# Editing a minibinder against TsaE

The target is the tRNA threonylcarbamoyladenosine biosynthesis protein TsaE.

Target sequence: MFTVISHSPEETWELAKRLAPMLSRGDVINLCGDLGAGKTVFAKGLADGLGIDEPVTSPTFTIVKEYQGNPPFYHFDVYRLSSPDELEELGADEYFYGDGVTVIEWGDKVEELLPDIRLEIKMIRLVDDDFRRLEVLPYGNEWERKVKEWLVAGS

Starting binder: MKKKLKFGDLSAELEEYSEDNGIDVTITDIESGEILLDAMFYKKDKFLIIYEKNEDVEYDEELDKLFIKVIKKAEEELEKQ

Co-folded model of the target and the binder:
Amino acid sequence: MFTVISHSPEETWELAKRLAPMLSRGDVINLCGDLGAGKTVFAKGLADGLGIDEPVTSPTFTIVKEYQGNPPFYHFDVYRLSSPDELEELGADEYFYGDGVTVIEWGDKVEELLPDIRLEIKMIRLVDDDFRRLEVLPYGNEWERKVKEWLVAGS
Amino acid sequence: MKKKLKFGDLSAELEEYSEDNGIDVTITDIESGEILLDAMFYKKDKFLIIYEKNEDVEYDEELDKLFIKVIKKAEEELEKQ
């Protein structure tokens, strides 16, 4: 496990953008943390690194939004869900095990539905409003390798 | 350079051996002398990355405040160069 201390939204965005070149079709990234922790900032940086030109906003009411790309980019926000069953009814497995890169905000609410092979990032606001602690949890050997390349080699 | 910060029960030591690697950071418990974690402050990106932490150590408010102080001190030292 690695931990990153970011001292601005711009740094969080750049950190996420640097991850994008390492992503493959079928990759799932779960973003956990309280409101204002930087989840959407991270998602926007990731989308920018993947070459998504249209504005990326959290799909709070629609739960999922698809962005055209190669690979496709799928953005989930499950904050408003009452139960994991609603996510199953949307056909979430077709995204999680599909051909695109999926980022999920608040995915700890539906952890039992997430792939075992995934990246999880826990985002914590520090006492200084600009500072964030990002706890980076790779699940699976390929994610462990990607995270080392992302955080160690990217100096 | 070599600098030391103390905050509460903790001490952080900042060392720079090479411009290419950034600033090495070691955080220890003052009373026991135990190394709690190792980190690197990357000069280009200005991230503090904790790459090794004792499993018994948990992040808390004291440690988070020390991280902030470490980052600010590292930036100050870079400006002197």

All structures and binding changes here come from computer prediction, and none has been measured.

## I68→H

What happens when histidine replaces I68 in the binder's helix? Binding is predicted to diminish sharply relative to the starting design, which remains the template, the best design so far. I68 rests against the target's L126 and F131, whereas the variant has no reliable bound arrangement. A polar ring probably suits this hydrophobic patch poorly.

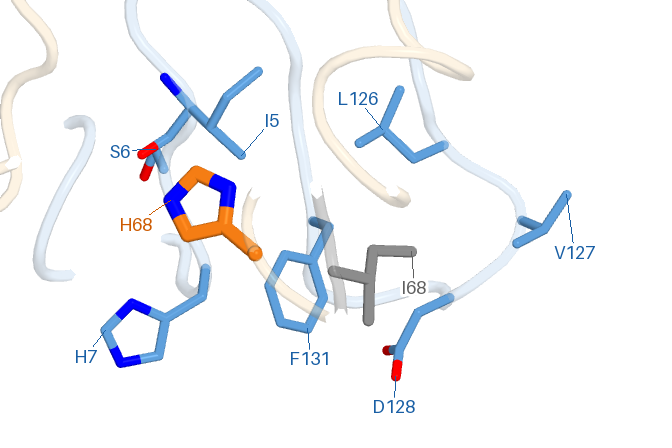
I68→H overlaid on the template's pose near target L126 and F131, with the old side chain gray, the new one orange and target residues blue. Dashes in these pictures mark polar contacts in a single prediction; a bond that most other predictions lack is treated as absent in the text.

## D45→S

How does the binder fare with serine at loop position 45? The edit is computed to be favorable, and S45 enters the template. D45 forms a salt bridge with the target's R18, while serine only grazes R18 and S155. The contacts do not explain the gain, though they suggest that this salt bridge is dispensable.

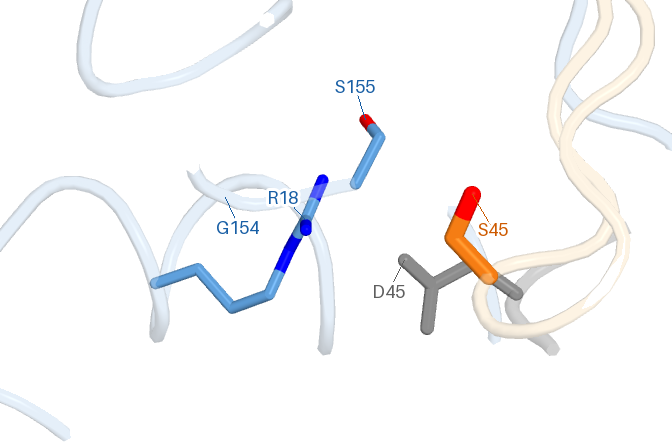
D45→S beside target R18, G154 and S155.

## Y59→L + K72→R + E75→V

What comes of editing a binder loop and two helix positions together? This variant is predicted to bind much more weakly, and the template stays. Leucine at 59 still touches the target's T3 and R133, but loses tyrosine's hydrogen bond to T3 and its packing on E135. R72 preserves the salt bridge to target D128, and V75 gives up a faint contact with target H7. The lost tyrosine contacts are a plausible cause, but this round cannot separate the edits.

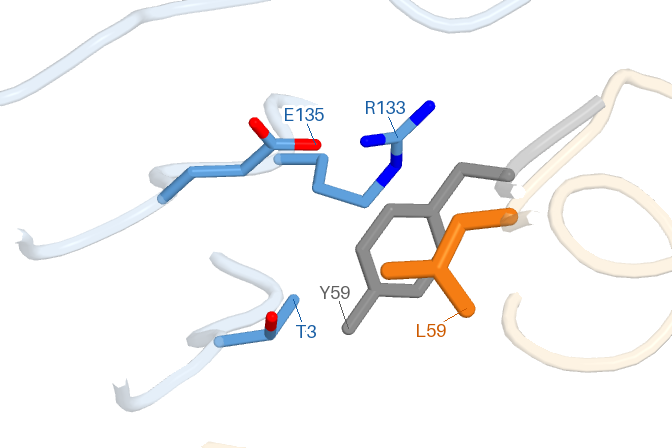
Y59→L beside target T3, R133 and E135.

## F67→L

Does it matter whether binder helix position 67 holds phenylalanine or leucine? Leucine is computed to be unfavorable, so F67 is retained. The ring packs against the target's I5, which the smaller side chain hardly reaches. Elsewhere, binder K72 gains contact with target F131, and binder F47 loses contact with target S6. Hydrophobic character alone seems insufficient at 67 without the reach to cover I5.

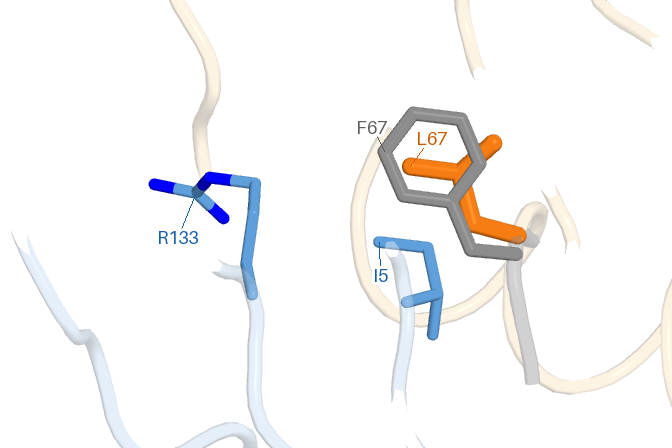
F67→L beside target I5 and R133.

## Y59→Q

And what about glutamine at binder position 59, with no other edit? It is predicted to diminish binding greatly, and Y59 stays. Glutamine keeps contact with the target's R133 but loses T3, hydrogen bond included, as well as E135. Since leucine also fell short of the tyrosine's contacts, the site probably wants a broad ring and a well-placed hydroxyl together.

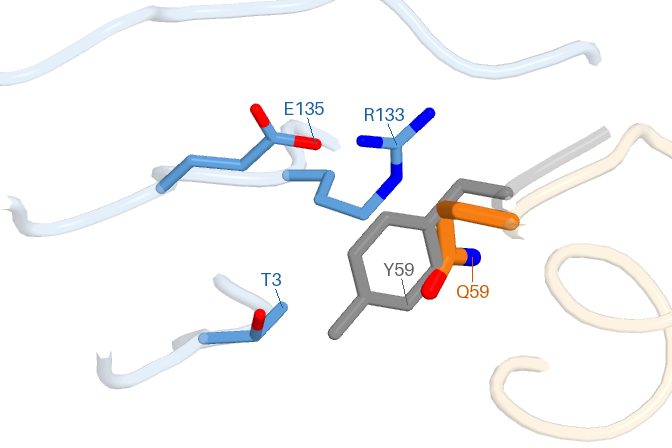
Y59→Q beside target T3, R133 and E135.

## K53→F

What does phenylalanine do at position 53, on the binder strand that meets the target? The edit is computed to be strongly unfavorable and is dropped. Lysine only brushes the target's M1, while phenylalanine packs against it. The contacts leave this loss unexplained, and show that added packing need not improve a prediction.

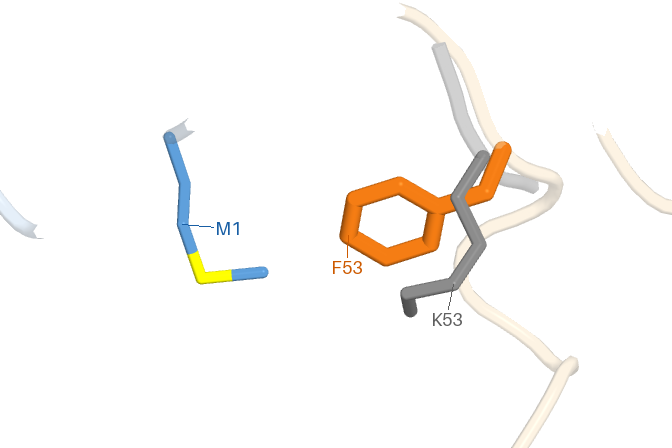
K53→F beside target M1.

## F47→L

On the same binder strand, what follows from turning F47 into leucine? The variant is predicted to bind more tightly, and L47 joins S45 in the template. Phenylalanine touches the target's V4, S6, E11 and L15, and leucine keeps all but L15. A smaller, more flexible hydrophobic side chain may settle more easily between the target's strand and helix, although the contacts alone do not establish this.

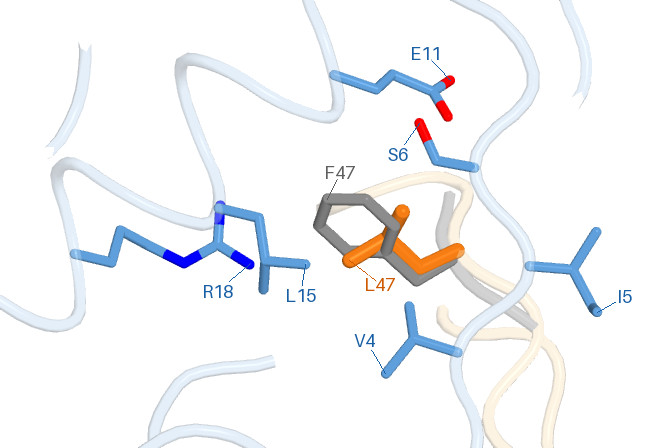
F47→L among target V4, S6, E11 and L15.

## D64→K + I68→R + K72→H

How does the target respond to these edits along one face of the binder's helix? Predicted binding falls steeply, and none is kept. In the template, D64 packs on target L126 and forms a salt bridge with R133, I68 covers L126 and F131, and K72 lightly touches D128. The variant cannot be placed with confidence. Lysine at 64 could repel R133, and arginine at 68 would bring charge to a hydrophobic patch, but neither effect is isolated.

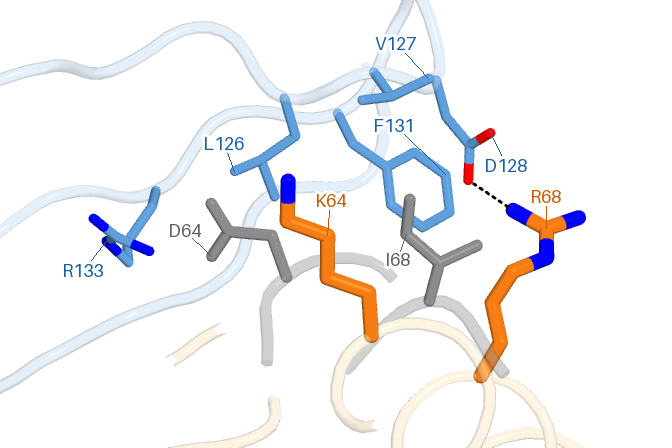
I68→R and D64→K near target L126, F131 and R133.

## I50→V

What is the effect of shortening the binder's strand residue I50 to valine? Predicted binding is essentially unchanged, so the template keeps I50. Valine preserves the backbone hydrogen bond and packing with the target's T3, but no longer reaches I5. Meanwhile, binder K72 picks up target F131, and binder E75 comes near the like-charged target E11. Strand pairing may matter more here than isoleucine's extra carbon.

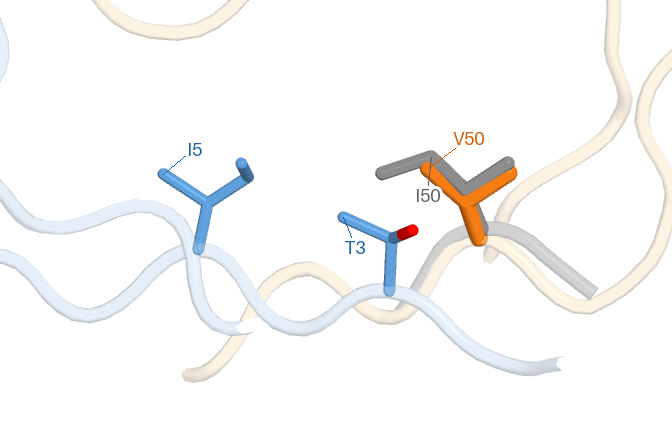
I50→V beside target T3 and I5.

## Y51→W + I68→A + I71→F

Suppose binder positions 51 and 71 grow while 68 shrinks: what then? The combination is computed to be highly unfavorable and is discarded. On the strand, W51 adds the target's V152 to its contact with F2. On the helix, F71 adds H7 to I5 and F131, while A68 keeps F131 but loses L126. Other binder residues shift too: L47 trades target E11 for L15, D64 gains V127, and Y59 loses its hydrogen bond and packing with T3. Repacking may have displaced useful contacts, though no single edit can be blamed.

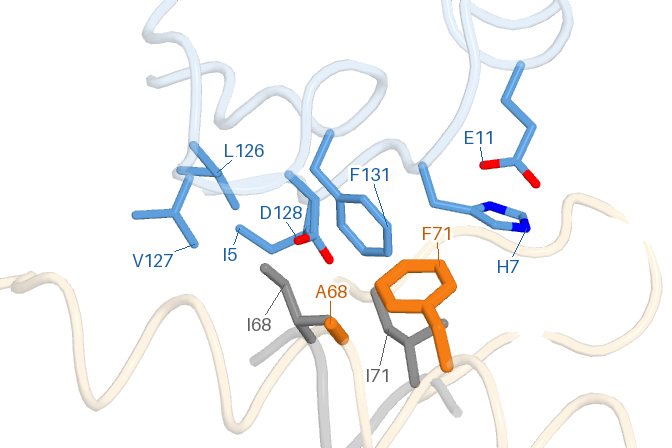
I71→F and I68→A near target I5, H7, L126 and F131.

## I68→R + I71→V + E75→D

Where do arginine, valine and aspartate at these helix positions leave the binder? It is predicted to bind far more weakly, and the template stands. No dependable complex emerges to compare with I68 on target L126 and F131, I71 on I5 and F131, or E75 grazing H7. R68 is a suspect, since every replacement of I68 has accompanied a large predicted loss, but only histidine was tested alone.

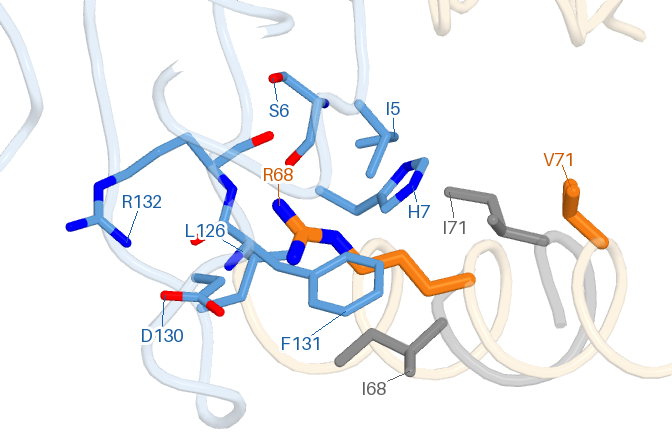
I68→R and I71→V overlaid on the template's pose near target I5, L126 and F131.

## E75→K

What does reversing the charge at binder helix position 75 do? The edit is computed to be about neutral and is not adopted. Glutamate scarcely meets the target's H7, whereas lysine packs against it and forms a hydrogen bond. Such polar contacts may do little more than replace interactions with water.

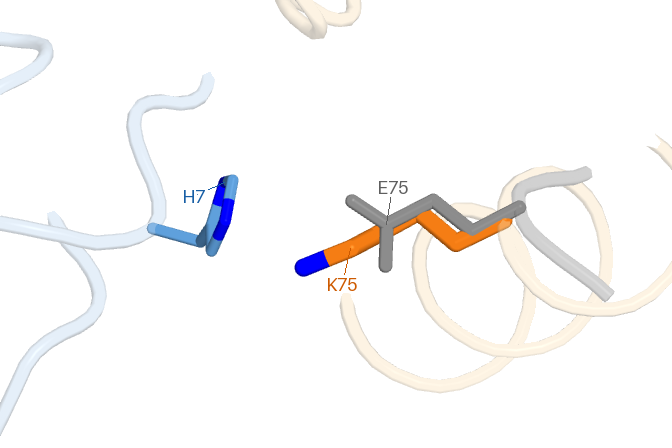
E75→K beside target H7.

## L48→Q

How does glutamine compare with leucine at binder strand position 48? It is predicted to diminish binding severely, so L48 remains. Leucine packs on the target's I5 while their backbones hydrogen bond, and the variant yields no trustworthy binding mode. Glutamine could in principle make the same backbone bond, so the likelier problem is its polar side chain beside I5.

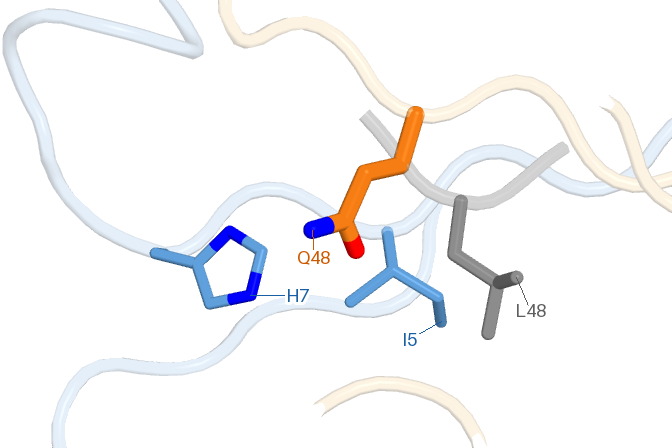
L48→Q beside target I5 and H7.

## K72→R

What does arginine do at binder position 72 when tried alone? It makes little difference to predicted binding, and K72 stays. A glancing contact with the target's D128 becomes a salt bridge, without evident benefit. This suggests that R72 was not the main trouble when it came with L59 and V75.

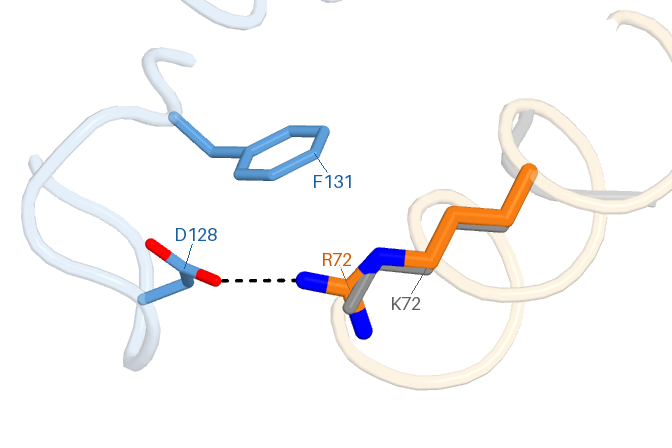
K72→R beside target D128 and F131.

## K44→T + I49→Y + E75→H

What results from an edit each in a binder loop, strand and helix? Together they are computed to be unfavorable, leaving the template as it is. Position 44 has no stable target contact either way. Tyrosine at 49 keeps the target's V4 but exchanges L151 for F2 and V152, while H75 packs on and hydrogen bonds to target H7.

The binder's L47 loses target V4 and E11 but gains L15, and its Y51 loses F2. Binder I71 reaches target H7, and binder K72 forms a salt bridge with D128. The bulky Y49 may disturb its strand neighbors, but it was not tested separately.

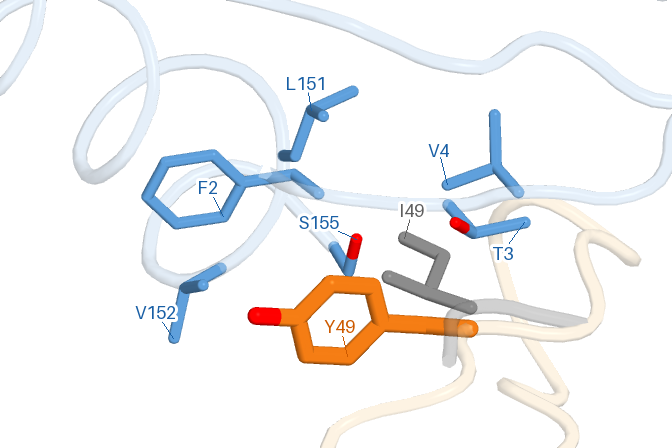
I49→Y among target F2, V4, L151 and V152.

## K65→Q

What changes if glutamine takes the place of the binder's helix residue K65? Predicted binding holds about level, and the edit is not carried forward. Both side chains rest on the target's V127, suggesting that the charge matters little. New contacts from binder L47 to target L15, I71 to H7 and K72 to D128 bring no clear advantage.

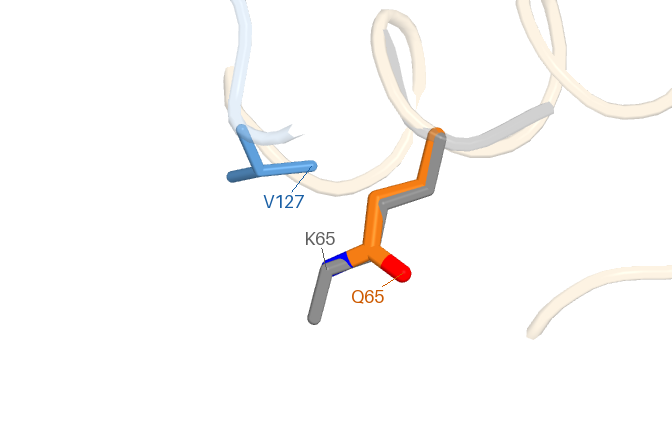
K65→Q beside target V127.

## I50→V + I71→V + E75→K

How do these previously tried edits behave as a set? They are predicted to boost binding, and all enter the template. V50 keeps its backbone bond and packing with the target's T3 while releasing I5, and V71 still touches I5 and F131. K75 packs on and hydrogen bonds to target H7, and now also forms a salt bridge with E11. Binder L47 gains target L15, binder I68 reaches D128, and binder K72 forms a salt bridge with D128.

Smaller side chains may let the helix settle differently. V50 and K75 were each neutral alone and V71 was never isolated, so the credit belongs to the combination.

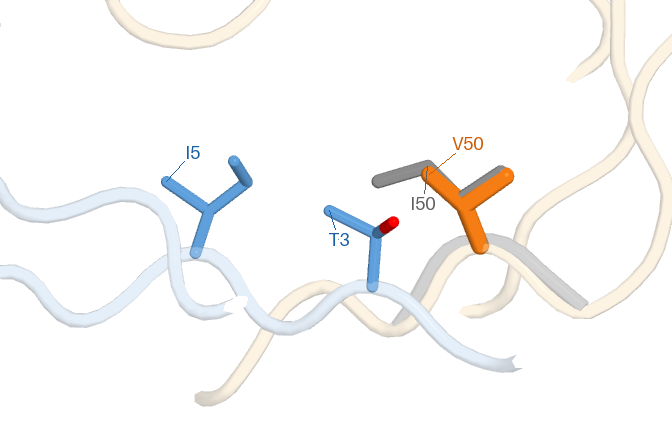
I50→V beside target T3 and I5.

## D64→P

What does proline do at binder helix position 64? The edit is computed to be very unfavorable, and D64 stays. Aspartate packs on the target's L126 and forms a salt bridge with R133, while the variant has no convincing docked structure. Proline removes the charge and may also distort the helix, so either could be responsible.

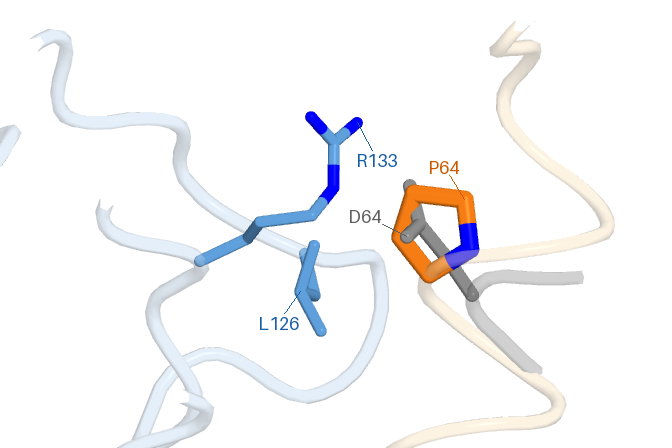
D64→P overlaid on the template's pose near target L126 and R133.

## What TsaE wants from a binder

The best design carries D45→S + F47→L + I50→V + I71→V + E75→K. It is predicted to bind much more tightly than the starting design, with a confidently modelled interface.

Final binder: MKKKLKFGDLSAELEEYSEDNGIDVTITDIESGEILLDAMFYKKSKLLIVYEKNEDVEYDEELDKLFIKVVKKAKEELEKQ

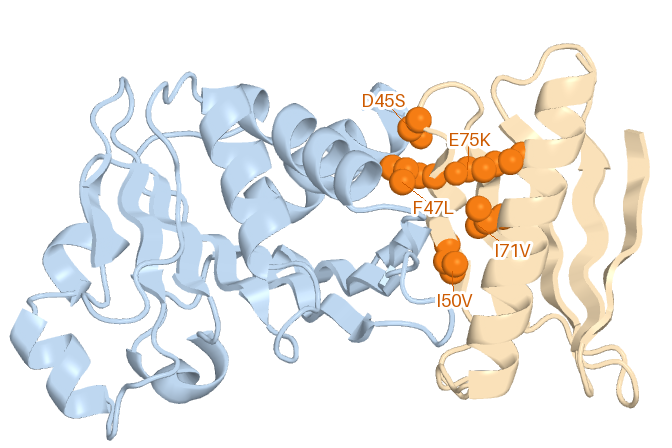
The whole final complex, with the target pale blue, the binder pale orange and side chains that differ from the start as orange spheres.

The predictions favor a binder strand that pairs with the target's T3 and I5 through backbone bonds from positions 50 and 48. Along it, they favor moderately sized hydrophobic side chains: leucine at 47 and 48, isoleucine at 49, and valine or isoleucine at 50, with Y51 against target F2. In the loops, they favor serine over aspartate at 45, and tyrosine at 59 to span target T3, R133 and E135.

On the binder's helix, they favor F67 against target I5, I68 on L126 and F131, and D64 facing R133. V71 and K75 are favored in combination with V50. Position 65 tolerates lysine or glutamine, and 72 lysine or arginine.

The predictions argue against polar residues at 48 or 68, a smaller side chain at 59 or 67, phenylalanine at 53 and proline at 64. Larger rings at 49, 51 and 71 are doubtful, though seen only alongside other edits. They favor preserving the hydrophobic core and strand pairing over simply adding contacts around the rim.